# A nanobody against an XRE family transcriptional regulator

The surface covered by this nanobody was largely helical, mixing charged and polar side chains with small hydrophobic patches. It belonged to an XRE family transcriptional regulator from Micrococcales, possibly a single domain of that protein.

Target sequence: MDHINTKQISDKVASAIARNDRSLASVAEAVGIPKTTFNRKINGRTDFYMGELIAIAVALGVGLDEFVPDNVPMHVRAAA

Starting nanobody: QVQLVESGGGSVQAGGSLRLSCAASGQISSIRVMGWFRQAPGKEREGVAALFRSIGDAYYADSVKGRFTVSLDNAKNTVYLQMNSLKPEDTALYYCAAAININDNLFSVAAYDYWGQGTQVTVSA

A model of the two together, with the target as the first chain:
Amino acid sequence: MDHINTKQISDKVASAIARNDRSLASVAEAVGIPKTTFNRKINGRTDFYMGELIAIAVALGVGLDEFVPDNVPMHVRAAA
Amino acid sequence: QVQLVESGGGSVQAGGSLRLSCAASGQISSIRVMGWFRQAPGKEREGVAALFRSIGDAYYADSVKGRFTVSLDNAKNTVYLQMNSLKPEDTALYYCAAAININDNLFSVAAYDYWGQGTQVTVSA
Repeated sequence: MDHINTKQISDKVASAIARNDRSLASVAEAVGIPKTTFNRKINGRTDFYMGELIAIAVALGVGLDEFVPDNVPMHVRAAA
Repeated sequence: QVQLVESGGGSVQAGGSLRLSCAASGQISSIRVMGWFRQAPGKEREGVAALFRSIGDAYYADSVKGRFTVSLDNAKNTVYLQMNSLKPEDTALYYCAAAININDNLFSVAAYDYWGQGTQVTVSA
């Protein structure tokens, strides 16, 4: 089984934040994640929890599928 | 260590096109983001475009959207800035930059760890 690339998830989160003209700091504050913890997760040092990804998607007004790595099958992307 | 070398600058009339190149060498596997900045005389260095290396997503300053395109050639470790419909306001020294960590603002100079020496773009009316 191929592992999920957590850095690609982190890159997609960072990309979505930039695409929505937000700062990392403002999103971290909006979702209640300390700035230092958020920076660690964005840089792939630790993984985002599913609840955190959902909260970020809500804060940005985007679908959760935005954070799913490119190598994930379409049926999984659609359920996200 | 990462070294960045820009090329492709020059003079062109308004409405023309130029393609800038930025060749990266050294420990390039650590690079998360490639960026293009520019600095006109008497102005601060401003972000123009950024590209997330692993996913290929690109972002543009409002002043260049629809006219500039950033792309990556992984085989050559080279990022390009295609500049179309150039205006005199685009005249500046253009810099390539690379970041090994993602920080707050992709168009902030402080977000980038490595810099090229720049290539001049001059657009005449």

All structures and outcomes were computed, with the effect of each substitution inferred from a predicted complex rather than measured. Residues are numbered sequentially along each chain, not by an antibody scheme. Each trial was built on, and compared with, the best design so far; its substitutions were kept only where stated.

## 1. Ile102Gly

Carrying Ile102Gly, the binder formed a weaker predicted interaction than the starting design. In CDR3, Ile102 had packed against target Ala14 and Ile42 while its backbone hydrogen-bonded to target Asn43. With glycine, the binder could not be placed reliably, perhaps because the loop lost hydrophobic bulk and gained flexibility.

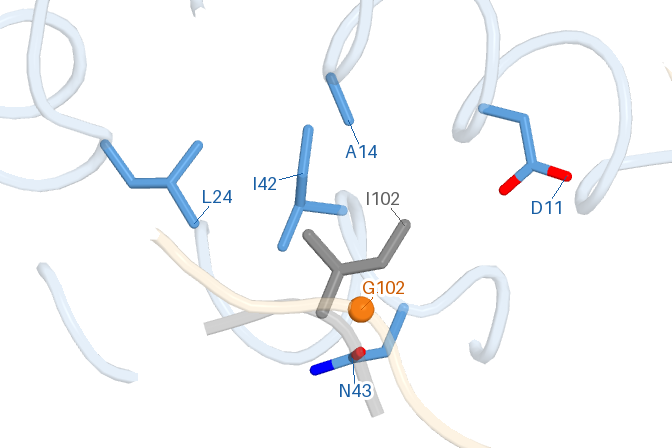
Ile102Gly near target Ala14, Ile42 and Asn43, with the old side chain in gray, the new residue in orange and target residues in blue. Here and below, any dashes link polar atoms that lie close in one sampled model; the text goes by what most predictions agree on, which may be fewer bonds.

## 2. Ile55Arg

The Ile55Arg variant was predicted to be a far worse binder. Ile55, in CDR2, had rested against target Gln8, Asp11 and Lys12, whereas arginine gave no trustworthy arrangement. A long, positive side chain probably suited this spot beside a lysine poorly.

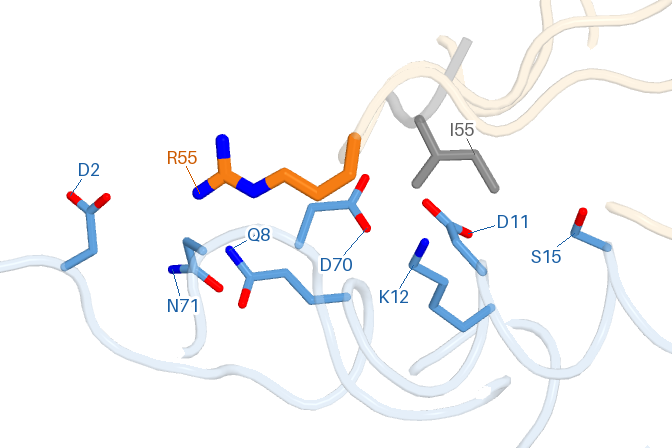
Ile55Arg with target Gln8, Asp11 and Lys12.

## 3. Tyr59His

Tyr59His brought a large improvement in predicted affinity and became the best design so far. Like tyrosine, this CDR2 histidine packed against target Ser15, Ala18 and Arg19 and hydrogen-bonded to Ser15, although bonds to Arg19 and the Ser15 backbone disappeared. Binder Asp57 gained packing and a salt bridge with target Lys12, while also nearing the like-charged target Asp70. The smaller ring may have let the loop settle more favorably.

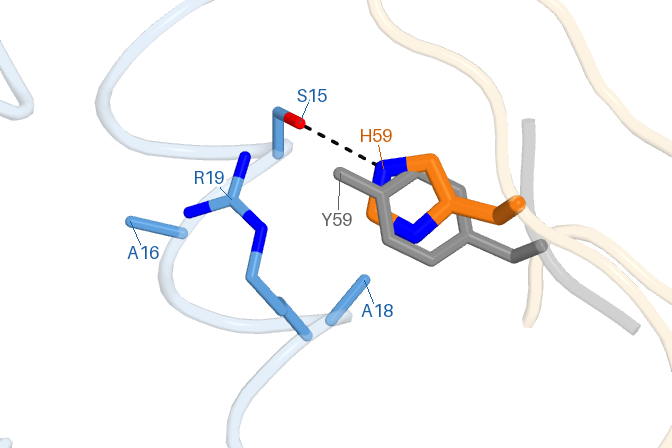
Tyr59His with target Ser15, Ala18 and Arg19.

## 4. Asn101Val/Ile102Leu

Under Asn101Val/Ile102Leu, predicted affinity held roughly steady. In CDR3, valine gave up the hydrogen bond from Asn101 to target Arg45 and only grazed target Asn43. Leucine kept the backbone bond to Asn43 but lost the packing against target Asp11, Ala14 and Ile42. The contacts did not explain why these losses cost so little.

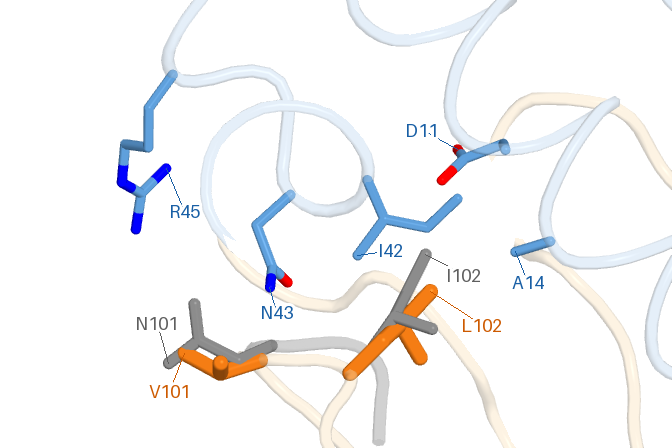
Asn101Val/Ile102Leu with target Ala14, Ile42, Asn43 and Arg45.

## 5. Ile55Val/Ile102Leu

Once Ile55Val/Ile102Leu was in the sequence, predicted affinity was much lower. The shorter valine no longer reached target Gln8, leucine again kept only its backbone bond, and binder Asp57 lost its salt bridge to target Lys12. Since Ile102Leu had been tolerated in trial 4, valine was the likelier cause, though it was not isolated here.

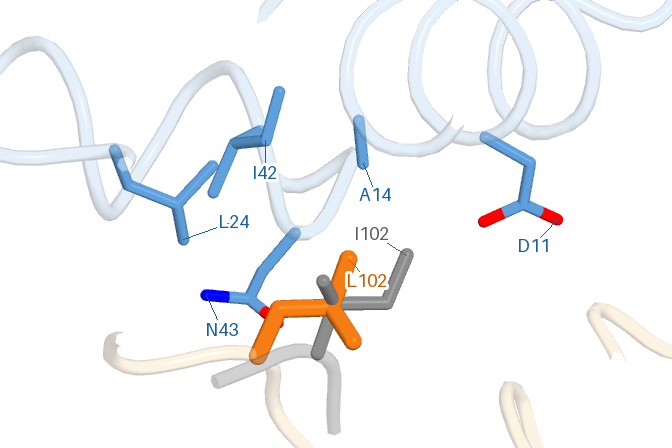
The Ile102Leu substitution with target Ala14, Ile42 and Asn43.

## 6. His59Tyr/Ile102Glu

As a result of His59Tyr/Ile102Glu, much predicted affinity was lost. No dependable binding geometry emerged. The pair reversed the favorable change of trial 3 and put a carboxylate where isoleucine had touched target Asp11, Ala14 and Ile42, so both could have contributed.

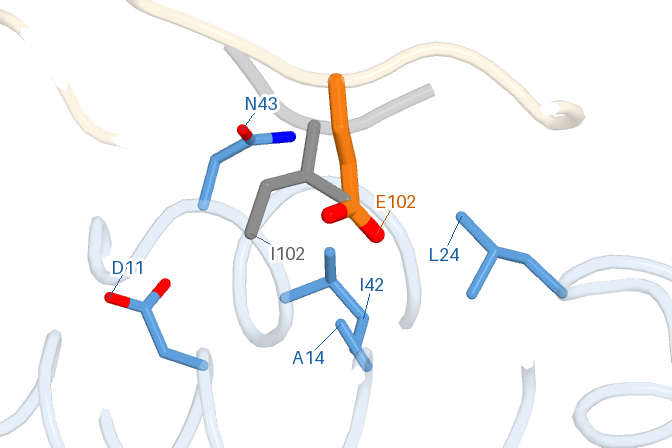
Ile102Glu, with the variant laid onto the earlier design's pose, near target Asp11, Ala14 and Ile42.

## 7. Asp104Tyr

Carrying Asp104Tyr, the binder formed a predicted interaction that about matched the best design so far. Asp104, in CDR3, had packed against target Ser23 and Leu24 and hydrogen-bonded to the Leu24 backbone. Tyrosine merely brushed Leu24, suggesting that those contacts contributed little.

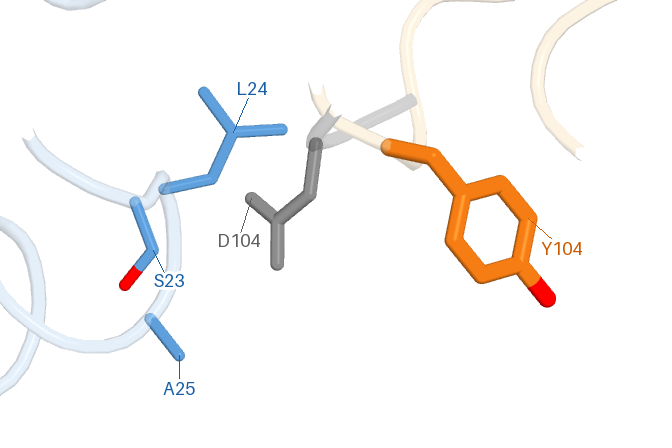
Asp104Tyr with target Ser23, Leu24 and Ala25.

## 8. Arg32Lys/Asn101Asp

The Arg32Lys/Asn101Asp variant was a better binder in the prediction, and both substitutions were carried forward. In CDR1, lysine preserved the salt bridge to target Asp11 and packing against Asn43, but dropped arginine's hydrogen bonds to target Ile42 and Asn43 and its contact with Lys7. Aspartate turned a hydrogen bond with target Arg45 into a salt bridge, while binder Ile102 lost its packing against Ile42. The new charge pair was a plausible source of the gain, but neither substitution was tested alone.

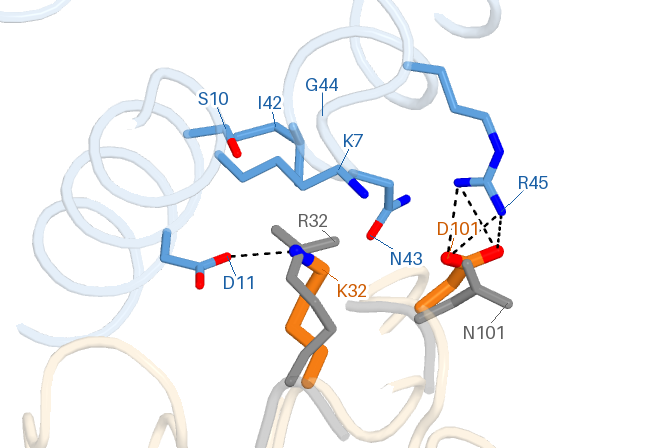
Arg32Lys/Asn101Asp with target Asp11, Ile42, Asn43 and Arg45.

## 9. Ile55Val

Ile55Val caused a steep decline in predicted affinity. Valine still touched target Asp11 and Lys12 but missed Gln8, and the salt bridge from binder Asp57 to Lys12 vanished, as in trial 5. New packing by binder Phe52 and Ile102 did not compensate. Isoleucine's extra carbon apparently helped to seat CDR2.

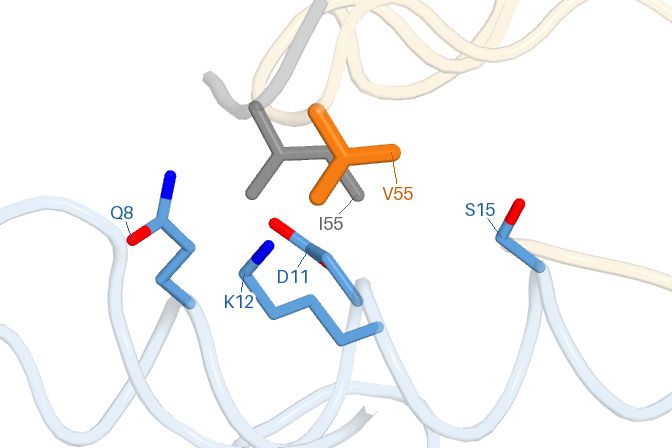
Ile55Val with target Gln8, Asp11 and Lys12.

## 10. Lys32Ser/Ser54Leu

Under Lys32Ser/Ser54Leu, predicted affinity fell sharply. Lys32 had formed a salt bridge with target Asp11, and Ser54, in CDR2, had hydrogen-bonded to the same residue. Neither replacement could reproduce its predecessor's bond to that carboxylate, which may explain why the modelled complex became uncertain.

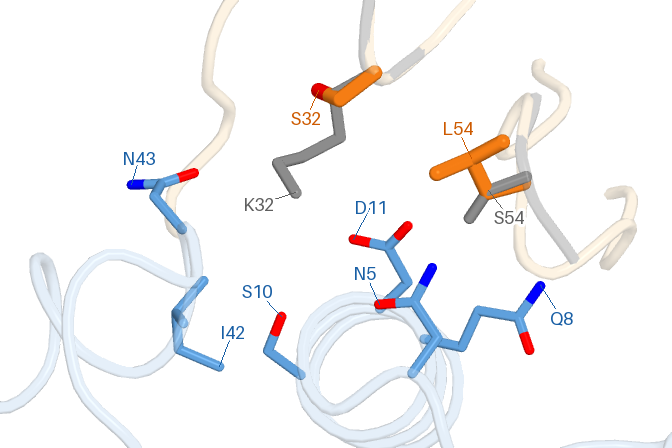
Lys32Ser/Ser54Leu, laid onto the earlier design's pose, with target Gln8, Asp11 and Asn43.

## 11. Ile102Pro

With Ile102Pro in place, predicted affinity was far lower. The backbone hydrogen bond to target Asn43 disappeared, and proline made no persistent contact. Proline lacks an amide hydrogen and restricts the backbone, so it probably disrupted the loop geometry needed here.

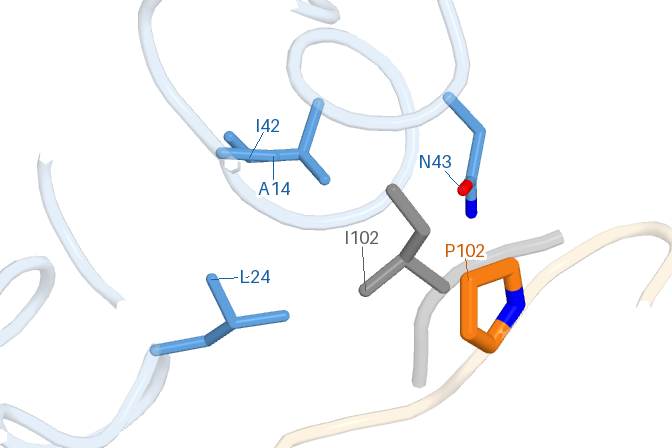
Ile102Pro with target Ala14, Ile42 and Asn43.

## 12. Ile102Glu

Ile102Glu led to a large loss of predicted affinity. Where isoleucine had bonded through its backbone to target Asn43, glutamate left the binder without a credible placement. This substitution was thus damaging by itself, probably because it brought negative charge near a hydrophobic patch and target Asp11.

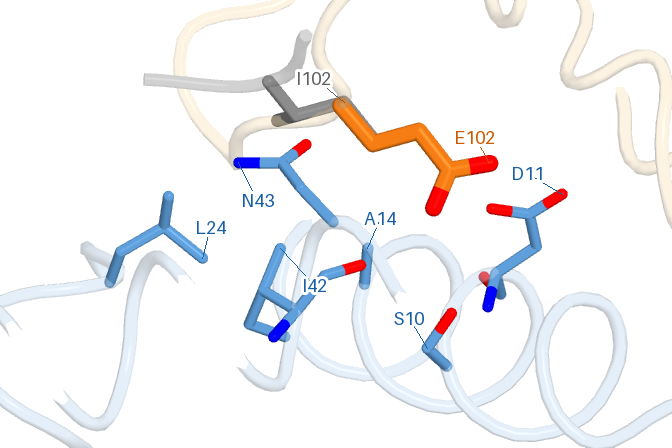
Ile102Glu, laid onto the earlier design's pose, with target Asp11, Ala14, Ile42 and Asn43.

## 13. Asn103Gln

Carrying Asn103Gln, the binder formed a weaker predicted interaction. Asn103, in CDR3, had lightly touched target Leu24, Asn39 and Asn43; the longer glutamine grazed only Leu24. Binder Ile102 and Asp104 gained packing, but Asp57 lost its salt bridge to target Lys12, hinting at a wider shift.

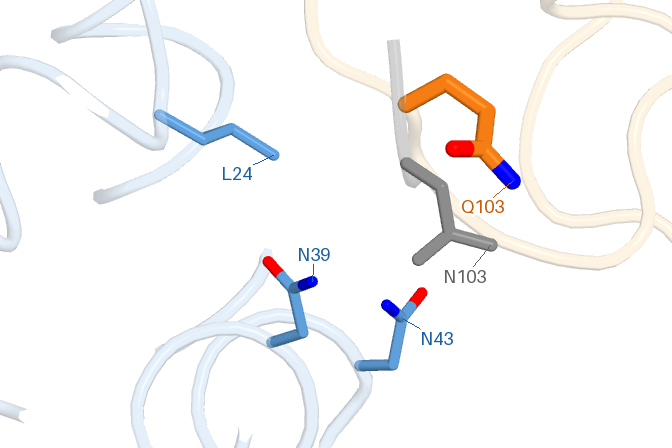
Asn103Gln with target Leu24, Asn39 and Asn43.

## 14. Ile55Pro/Asp57Tyr

The Ile55Pro/Asp57Tyr variant was expected to bind far worse. Its position on the target could not be settled. Tyrosine removed the charge that had paired Asp57 with target Lys12 and Arg19, while proline replaced the isoleucine resting on target Gln8, Asp11 and Lys12. Either change might have sufficed.

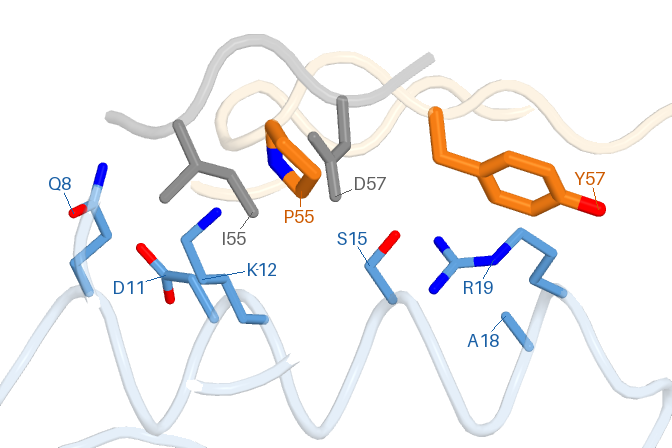
Ile55Pro/Asp57Tyr with target Gln8, Lys12, Ser15 and Arg19.

## 15. Ile102Val/Leu106Phe

Ile102Val/Leu106Phe produced a large decline in computed affinity. Valine kept the backbone bond to target Asn43 and added packing against Ala14 and Ile42, while phenylalanine, also in CDR3, touched target Ala18 as leucine had. These local contacts did not explain the result, although binder Asp57 again lost its salt bridge to target Lys12.

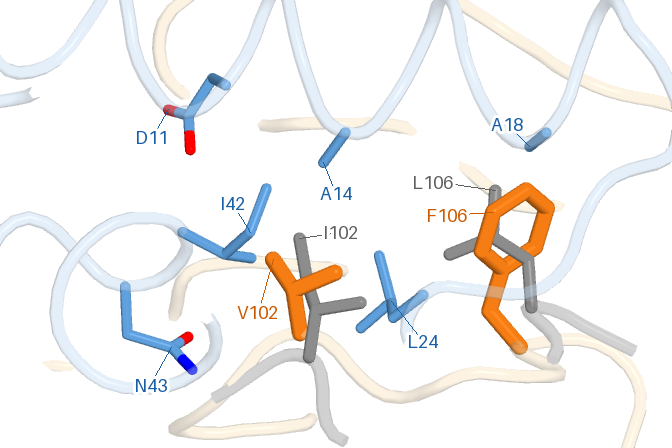
Ile102Val/Leu106Phe with target Ala14, Ala18, Ile42 and Asn43.

## 16. Phe52Tyr/Ile55Tyr

Under Phe52Tyr/Ile55Tyr, predicted affinity dropped steeply, and no convincing complex formed. In CDR2, Phe52 had packed against target Asp11, Ala14 and Ser15, alongside Ile55. An added hydroxyl at one position and a bulky ring at the other may have crowded this face of the helix.

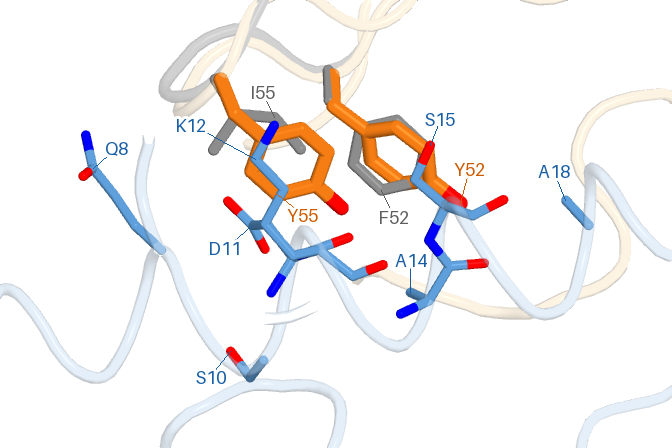
Phe52Tyr/Ile55Tyr, laid onto the earlier design's pose, with target Gln8, Asp11, Ala14 and Ser15.

## 17. Ile102Leu

Once Ile102Leu was introduced alone, predicted affinity was higher, and the substitution was kept. Leucine preserved the backbone bond to target Asn43. Binder Asn103 gained a hydrogen bond to Asn43, and Lys32 traded packing there for a bond to the target Ile42 backbone, while Ser54 lost its bonds to target Gln8 and Asp11. The benefit seemed to come from repositioned neighbors rather than from leucine's own packing.

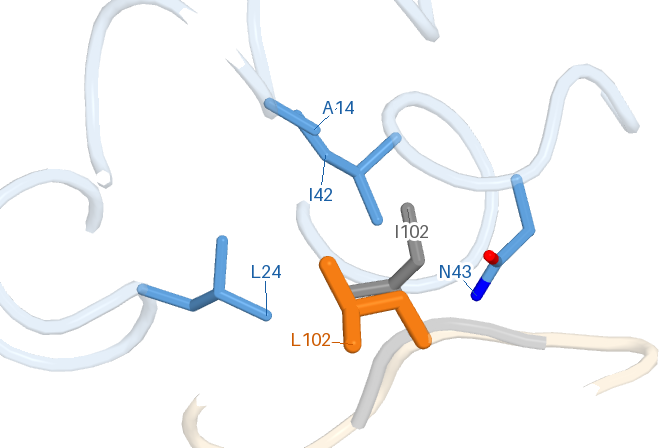
Ile102Leu with target Ala14, Ile42 and Asn43.

## 18. Lys32Ala/Leu106Ile

As a result of Lys32Ala/Leu106Ile, predicted affinity was greatly reduced. Alanine lost the salt bridge to target Asp11 and the bond to the Ile42 backbone, only skimming target Lys7. Isoleucine maintained the packing against target Ala18, and binder Ser54 regained its bond to Asp11. The missing positive charge was the likelier cause, though the substitutions were not separated.

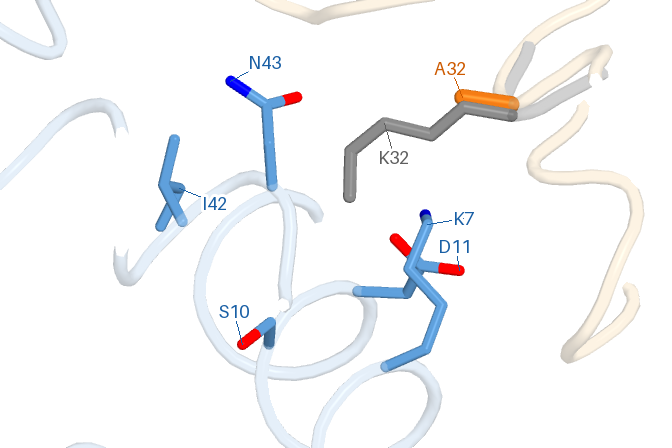
The Lys32Ala substitution with target Lys7, Asp11 and Ile42.

## What the target wants from a binder

The best design overall came from trial 17 and carried Arg32Lys/Tyr59His/Asn101Asp/Ile102Leu. Its interface was modelled with confidence, and it was predicted to bind far better than the starting nanobody.

Final sequence: QVQLVESGGGSVQAGGSLRLSCAASGQISSIKVMGWFRQAPGKEREGVAALFRSIGDAHYADSVKGRFTVSLDNAKNTVYLQMNSLKPEDTALYYCAAAIDLNDNLFSVAAYDYWGQGTQVTVSA

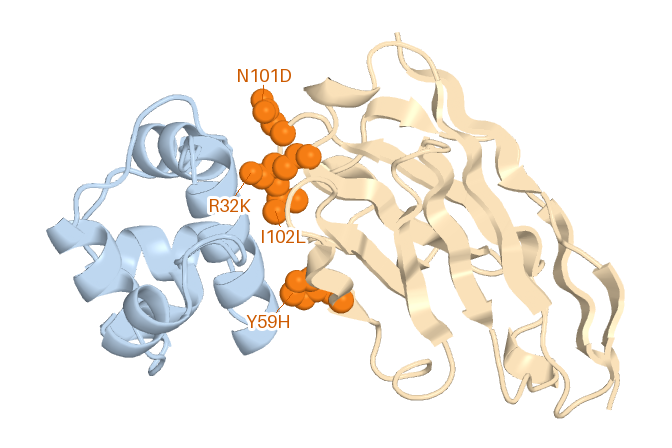
The final complex, with the target in pale blue, the binder in pale orange and side chains that differ from the start as orange spheres.

The predictions favored complementary charges: binder Lys32 against target Asp11, Asp57 against Lys12 and Arg19, and Asp101 against Arg45. Along the target helix, they favored isoleucine at binder position 55, reaching Gln8, and histidine over tyrosine at 59, against Ser15, Ala18 and Arg19. Binder Phe52 and Leu106 supplied further packing, though neither was varied alone. At target Asn43, they favored leucine at binder position 102, bonding through its backbone, and asparagine over glutamine at 103. Position 104 tolerated a very different side chain.

The changes to avoid, on these predictions, were shortening or charging position 55 and placing glycine, proline or glutamate at 102. Variants that removed the charge at 32 or 57 also fared badly, always alongside another substitution. Additional contacts did not reliably mean stronger predicted binding; the favored changes were modest adjustments of shape and charge.